# Mutational analysis of a nanobody designed against YbcJ

The target is ribosome-associated protein YbcJ (S4-like RNA binding protein) from *Panacagrimonas perspica*.

Target sequence: MRPGTMQRLGVTGFTRDAGACARRLSFRFFPTIRLMQTTTFTLEADYVELNQLLKLCGACESGGAGKMLVAEGRVSVDGKVESRKTAKIRAGQIVNCDDLRIRVVAGPA

Starting nanobody, numbered sequentially: QLQLVESGGGLVQAGGSMRLSCAASRNIDNMLLGWHRQAPGKQRELVAKIGIVRAFYADSVKGRFTISRDNTKNTVYLQMNSLKVEDTAVYYCAADSYRVKGDYWGQGTQVTVSS

In silico complex, binder last:
Amino acid sequence: MRPGTMQRLGVTGFTRDAGACARRLSFRFFPTIRLMQTTTFTLEADYVELNQLLKLCGACESGGAGKMLVAEGRVSVDGKVESRKTAKIRAGQIVNCDDLRIRVVAGPA
Amino acid sequence: QLQLVESGGGLVQAGGSMRLSCAASRNIDNMLLGWHRQAPGKQRELVAKIGIVRAFYADSVKGRFTISRDNTKNTVYLQMNSLKVEDTAVYYCAADSYRVKGDYWGQGTQVTVSS
């Protein structure tokens, strides 16, 4: 069973648990806040293939693993789940995969 | 085209630390970079990779090795702590770019961990 405690970052952010019949909760943990990782990918060409973009940004270890993420429905482009594993991603598009958000921008002209 | 030059290898006692460097001849901002190693009689294996925002590690090195990059110096590092005799190998830097198929490889640097 998990405690219903919300964890917070830092000393001022501690979530406290009281337990008279106490299981010893980890009194000392600073809450870990799960942040969306936002990054910008600057194109070097007109587009990048979706599975390669995921690899290069670090969502996965390989282009093949990127294709699997897409097949599992874990990747969206501009807010819509993308099913095409090698979809061409162009400047102005936003790709989300789990907690990763990738803004794709044009390279210098 | 892209040249990768490893440095920092050598002899170290078990339990020790060592940092490898890999200098690239070109900008590495959009590359997937990594370290591989090949022990005598074994196939080359992945040690760590680093993309733009995240890194990956082989299970055998998690918690002991840290890959990092300094894009302003076009350099990738491998910090190796708590070294074991089993870490003895030639370590190779590798780069993968989305514009050019195939990996680029350095010449390798020998790491020898003595007991």

All structures and binding changes described here are computational predictions, not experimental observations.

## 1. G51S and Y98D

Together, G51S and Y98D leave the binder's predicted affinity essentially unaltered. In CDR3, Tyr98 lies against target Phe41, Glu44, Val48 and Leu56 and hydrogen-bonds to the Glu44 backbone, whereas Asp98 keeps only the Val48 contact. In CDR2, Ser51 merely grazes the target. Binder Val53 loses its backbone hydrogen bond to target Cys57, perhaps offset by a new bond from binder Arg54 to target Gly58. The starting design remains the template.

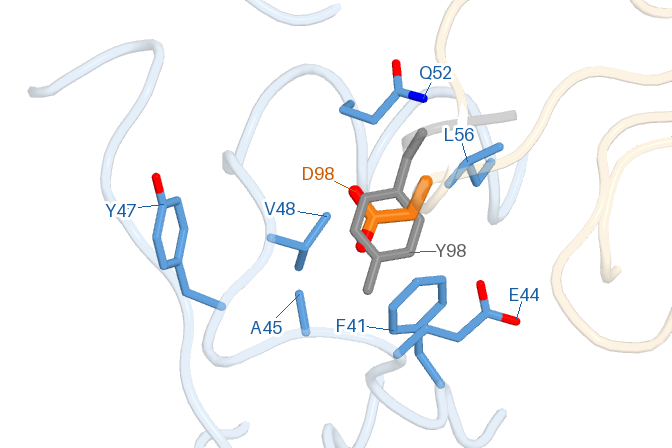
Y98D near target Phe41, Glu44, Val48 and Leu56, with the old side chain gray, the new one orange and target residues blue. The close-ups each come from a single predicted structure, whose polar contacts are dashed; some don't hold up in repeat predictions, and the text doesn't count them.

## 2. Y98N

The Y98N mutant is predicted to be an equivalent binder and is not adopted. Asparagine gives up the ring's packing and hydrogen bond, only brushing target Tyr47, Val48, Gln52 and Leu56. As with aspartate, the loss is tolerated, suggesting that Tyr98 contributes little net binding in this arrangement.

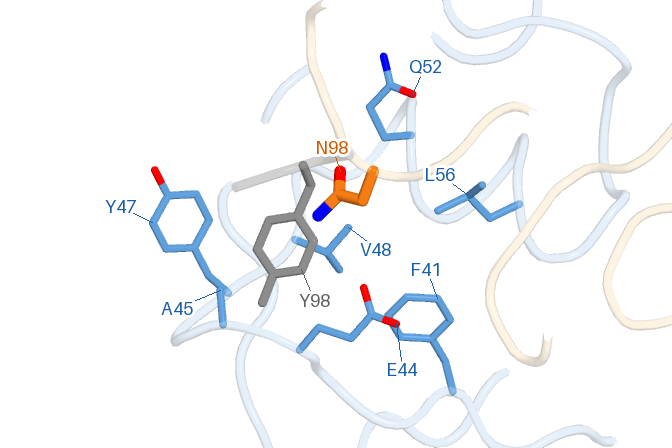
Y98N among target Tyr47, Val48, Gln52 and Leu56.

## 3. S97I

Compared with the template, the S97I mutant is predicted to bind tighter. Neither residue at this CDR3 position makes a lasting target contact. However, neighboring Tyr98 leaves target Phe41 and Glu44 to rest against Gln52 and hydrogen-bond to the Glu49 backbone. The β-branched isoleucine may therefore act by reshaping the loop. S97I is carried forward.

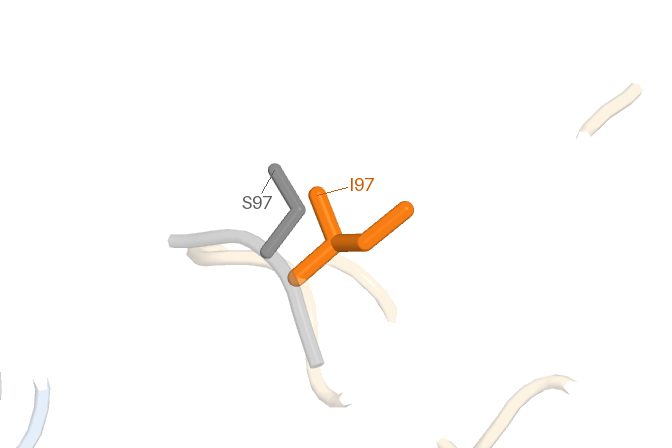
S97I, with no target residue near enough to be drawn.

## 4. F56L and R99H

With F56L and R99H, the binder is expected to bind less strongly. In CDR2, Phe56 covers target Gly58, Cys60 and Glu61; leucine loses Gly58, where a flat ring may fit the backbone better. His99, like the arginine, only skims target Ala45 and Tyr47. The binder also shifts, and its Tyr98 releases target Glu49 and Gln52. The two effects cannot be separated, and the template stands.

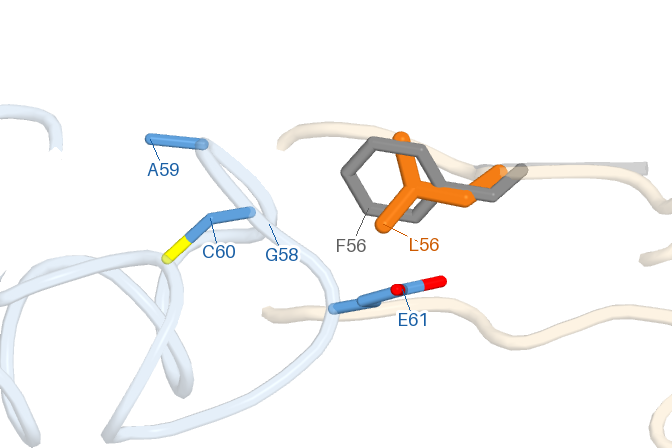
F56L beside target Gly58, Cys60 and Glu61.

## 5. N30S and F56I

In predicted binding, the N30S/F56I mutant greatly underperforms the template. In CDR1, Ser30 preserves the asparagine's contacts with target Phe41 and the Thr42 backbone but loses its hydrogen bond to Glu44, which now pairs with binder Arg26. Binder Ile56 reaches only target Glu61, leaving Gly58 and Cys60 without the ring's cover, a plausible source of the loss. The pair is rejected.

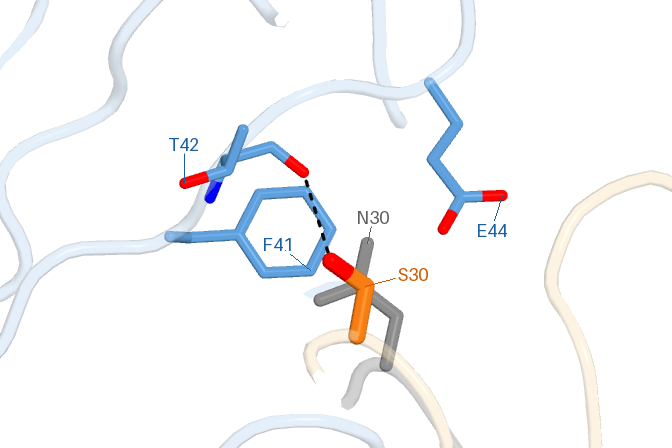
N30S with target Phe41, Thr42 and Glu44.

## 6. N30W and R99I

The N30W/R99I form grips the target far less tightly in the model. Trp30 spreads over target Thr40, Phe41 and Thr42 but loses the asparagine's hydrogen bonds, while Ile99 places a nonpolar group against charged target Glu44. The binder repositions, and its Tyr98 leaves target Glu49 and Gln52. Either change could account for the poorer fit, and neither is kept.

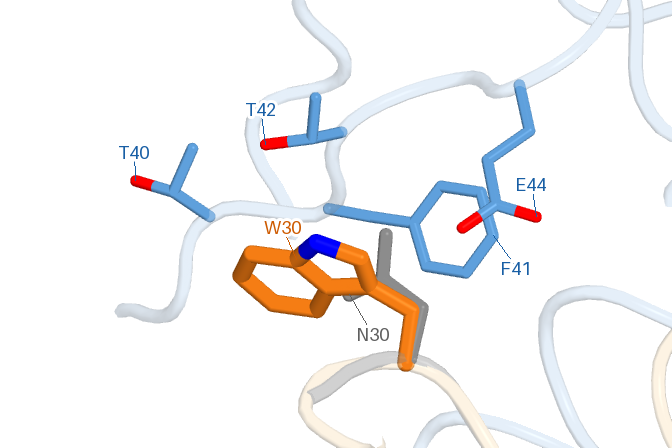
N30W near target Thr40, Phe41 and Thr42, with the old binder overlaid on the new pose.

## 7. N30S

On its own, N30S increases the binder's predicted affinity. Serine again holds target Phe41 and the Thr42 backbone, and its shorter side chain may free Glu44 for the new salt bridge with binder Arg26. Binder Leu32 takes over from Ile52 in packing against target Leu56, and binder Lys49 settles against target Glu61. N30S joins the template, and its benefit implicates F56I in the loss seen in mutant 5.

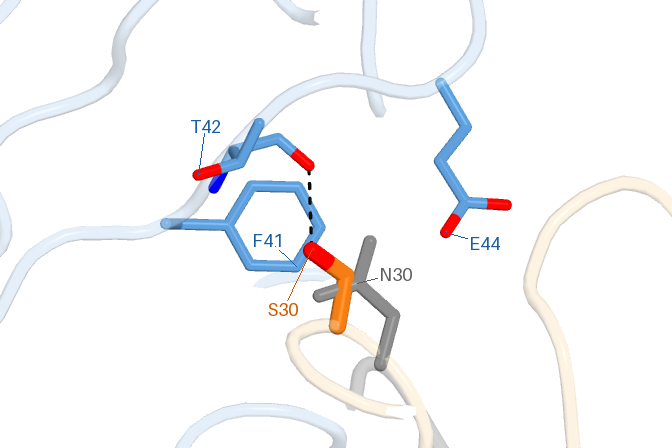
The single mutation N30S beside target Phe41, Thr42 and Glu44.

## 8. S30I and G51I

The S30I/G51I mutant is predicted to be a severely impaired binder and is discarded. No reliable complex emerges, so any explanation rests on the template. Ile30 lacks the hydroxyl needed to bond to target Thr42, and Ile51 may crowd target Leu56, Cys57 and Gly58, which the glycine lightly touches.

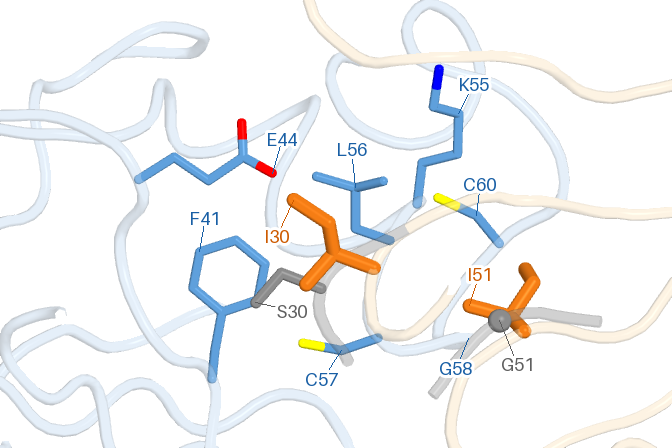
G51I and S30I with target Phe41, Glu44, Leu56, Cys57 and Gly58.

## 9. D103P

The D103P mutant and the template are predicted to bind about equally. This CDR3 position has no persistent target contact with either side chain, which may explain its tolerance of proline. Binder Leu32 and Arg99 lose their packing against target Leu56 and Ala45, respectively, at no evident cost. The template keeps Asp103.

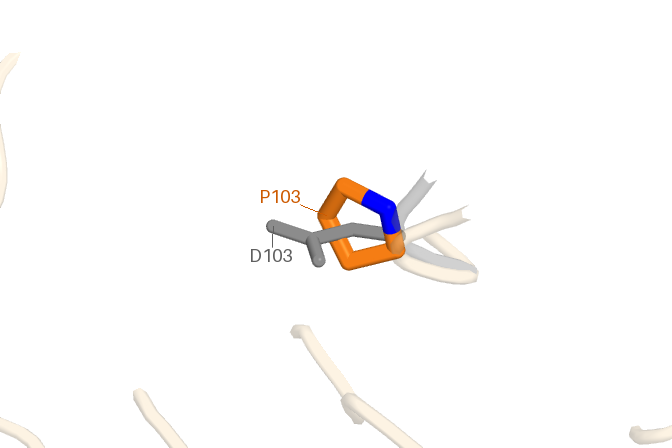
D103P, with no target residue close enough to appear.

## 10. I52M

Given I52M, the binder is expected to hold the target less strongly. Methionine retains packing against target Phe41 and Cys57, and backbone bonding extends from target Leu56 to include Cys57. However, contact with target Thr39 disappears, as does that between binder Val53 and target Gln37. The branched, less flexible isoleucine may fit this surface better, and it is retained.

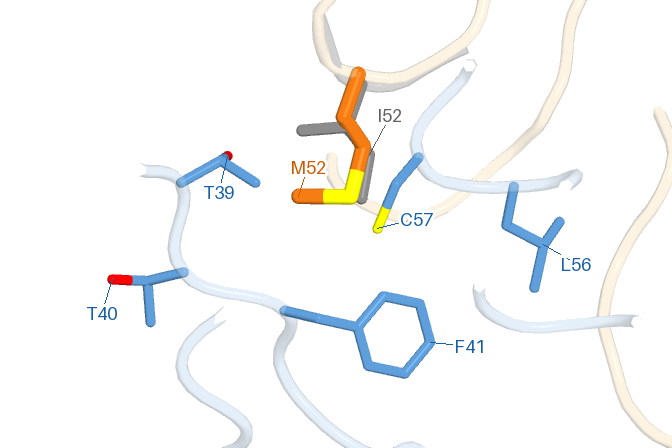
I52M among target Thr39, Phe41, Leu56 and Cys57.

## 11. G51W and D96E

Predicted binding of the G51W/D96E mutant falls far below that of the template, which is retained. The mutant cannot be placed with confidence. Tryptophan, like isoleucine, may be too large for binder position 51, where serine was tolerated. Glu96 preserves the charge that pairs Asp96 with target Lys55, but its extra length could disturb that salt bridge.

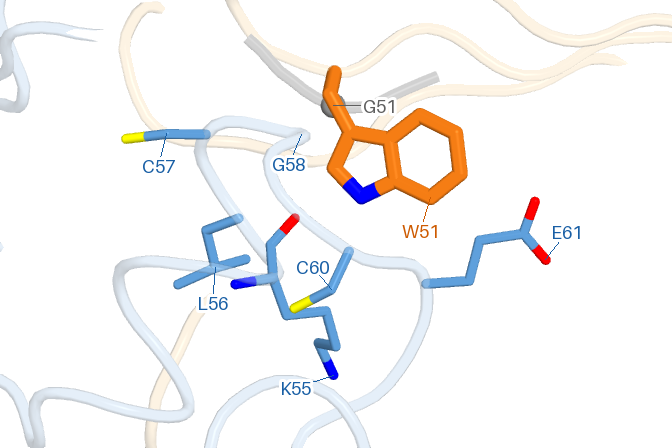
G51W near target Lys55, Leu56, Cys57 and Gly58.

## 12. R54S and F56Y

The R54S/F56Y form is computed to grip the target far less tightly and is dropped. Its binding geometry is uncertain. In the template, Arg54 lies against target Gly58 and forms a salt bridge with target Asp99, which serine cannot reproduce. Tyr56 keeps the aromatic ring but adds a hydroxyl that may be hard to accommodate. Either mutation could be responsible.

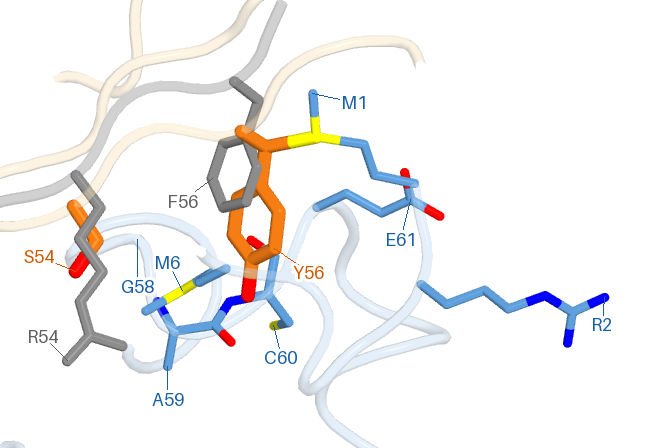
F56Y and R54S with target Gly58, Ala59, Cys60 and Glu61.

## 13. V53I and F56E

Combined, V53I and F56E sharply decrease predicted affinity, and no dependable structure results. Binder Val53 normally nestles among target Gln37, Thr39 and Leu100 and bonds to the Cys57 backbone, an arrangement that a larger side chain might strain. Glu56 removes the ring and could be repelled by target Glu61. The template is unchanged.

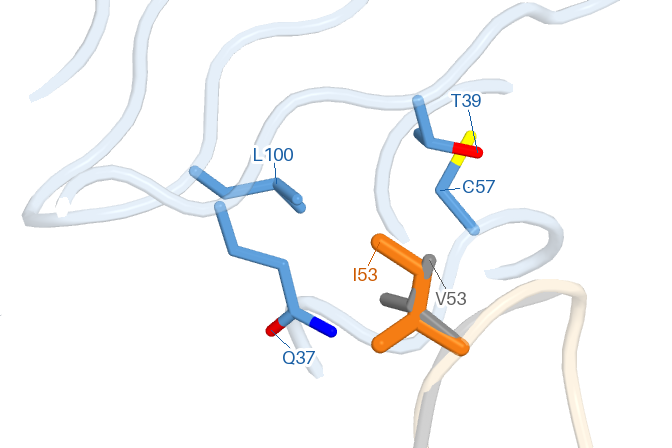
V53I overlaid on the earlier design's pose, with target Gln37, Thr39, Cys57 and Leu100.

## 14. R99G and K101G

The R99G/K101G mutant is predicted to be an improved binder. Binder Arg99 rests against target Ala45, whereas Gly99 hydrogen-bonds through its backbone to target Gln52 and Lys55. Position 101, previously without steady contact, now grazes Lys55. Removing two long, positive side chains may let CDR3 approach this target lysine. Elsewhere, binder Arg54 trades its salt bridge with target Asp99 for a hydrogen bond to the Gly58 backbone. Both mutations enter the template.

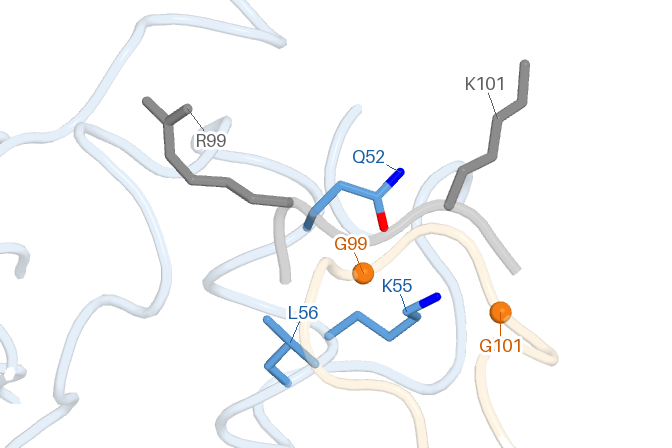
R99G and K101G near target Gln52, Lys55 and Leu56, with the old binder overlaid on the new pose.

## 15. R26S and R54Y

Relative to the template, the R26S/R54Y mutant is predicted to bind much more weakly. Its placement is unresolved, but serine cannot sustain the salt bridge from binder Arg26 to target Glu44. Tyrosine may also fail to reproduce the hydrogen bond and packing of binder Arg54 at target Gly58. Their separate costs are unknown, and both arginines stay.

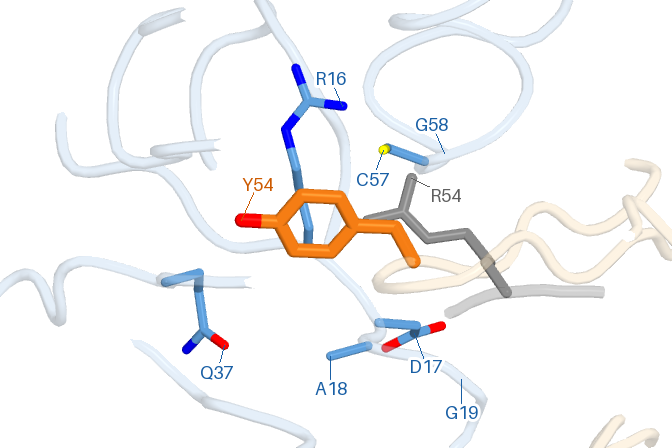
R54Y with target Gln37, Cys57 and Gly58.

## 16. L32F and D96F

The L32F/D96F form is predicted to grip the target more tightly. Both phenylalanines lie against target Lys55 and Leu56, and the salt bridge from binder Asp96 to Lys55 is gone. The rings may more than compensate by covering the leucine and the lysine's aliphatic stem. Binder Lys49 gains a salt bridge with target Glu61, and binder Tyr98 adds contacts with target Val48 and Glu49, although binder Gly99 loses its bond to target Gln52. The mutations are adopted as a pair.

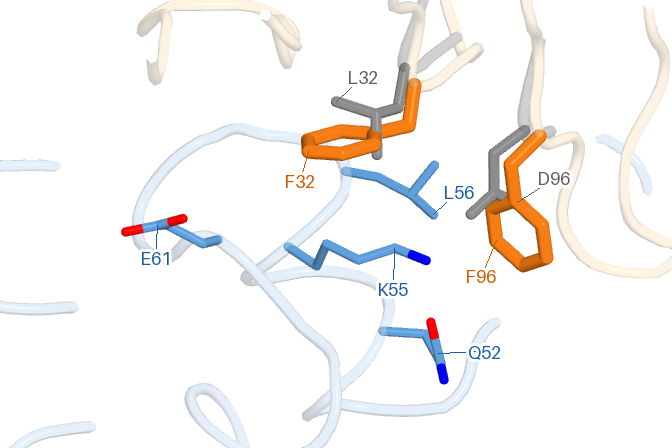
L32F and D96F beside target Gln52, Lys55, Leu56 and Glu61.

## Final design and target preferences

The best design carries N30S, L32F, D96F, S97I, R99G and K101G. It has a confidently modelled interface and is predicted to bind far better than the starting nanobody.

Final sequence: QLQLVESGGGLVQAGGSMRLSCAASRNIDSMFLGWHRQAPGKQRELVAKIGIVRAFYADSVKGRFTISRDNTKNTVYLQMNSLKVEDTAVYYCAAFIYGVGGDYWGQGTQVTVSS

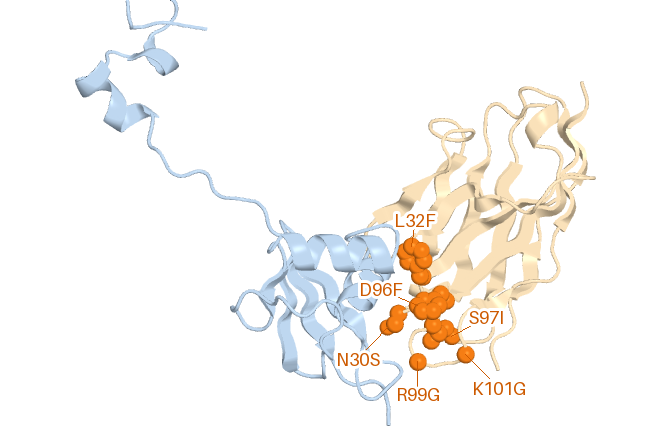
The final complex, with the target pale blue, the binder pale orange and side chains that differ from the start as orange spheres.

In CDR1, the predictions favor a small hydrogen-bonding residue, Ser30, at target Phe41 and Thr42, with a positive Arg26 opposite target Glu44. Target Lys55 and Leu56 are best met by the aromatic pair Phe32 and Phe96. CDR3 also benefits from Ile97 and, jointly, glycines at 99 and 101, with Tyr98 lying along target Tyr47, Val48, Glu49 and Gln52.

CDR2 fares best with its original residues. Branched, hydrophobic Ile52 and Val53 pair their backbones with target Leu56 and Cys57. Binder Arg54 bonds to target Gly58, binder Lys49 pairs with target Glu61, and the Phe56 ring covers the loop between those target residues.

The predictions disfavor methionine at binder position 52 and loss of the ring at 56. They also argue against bulk at 30 or 51 and removal of Arg26 or Arg54, although that evidence comes only from double mutants.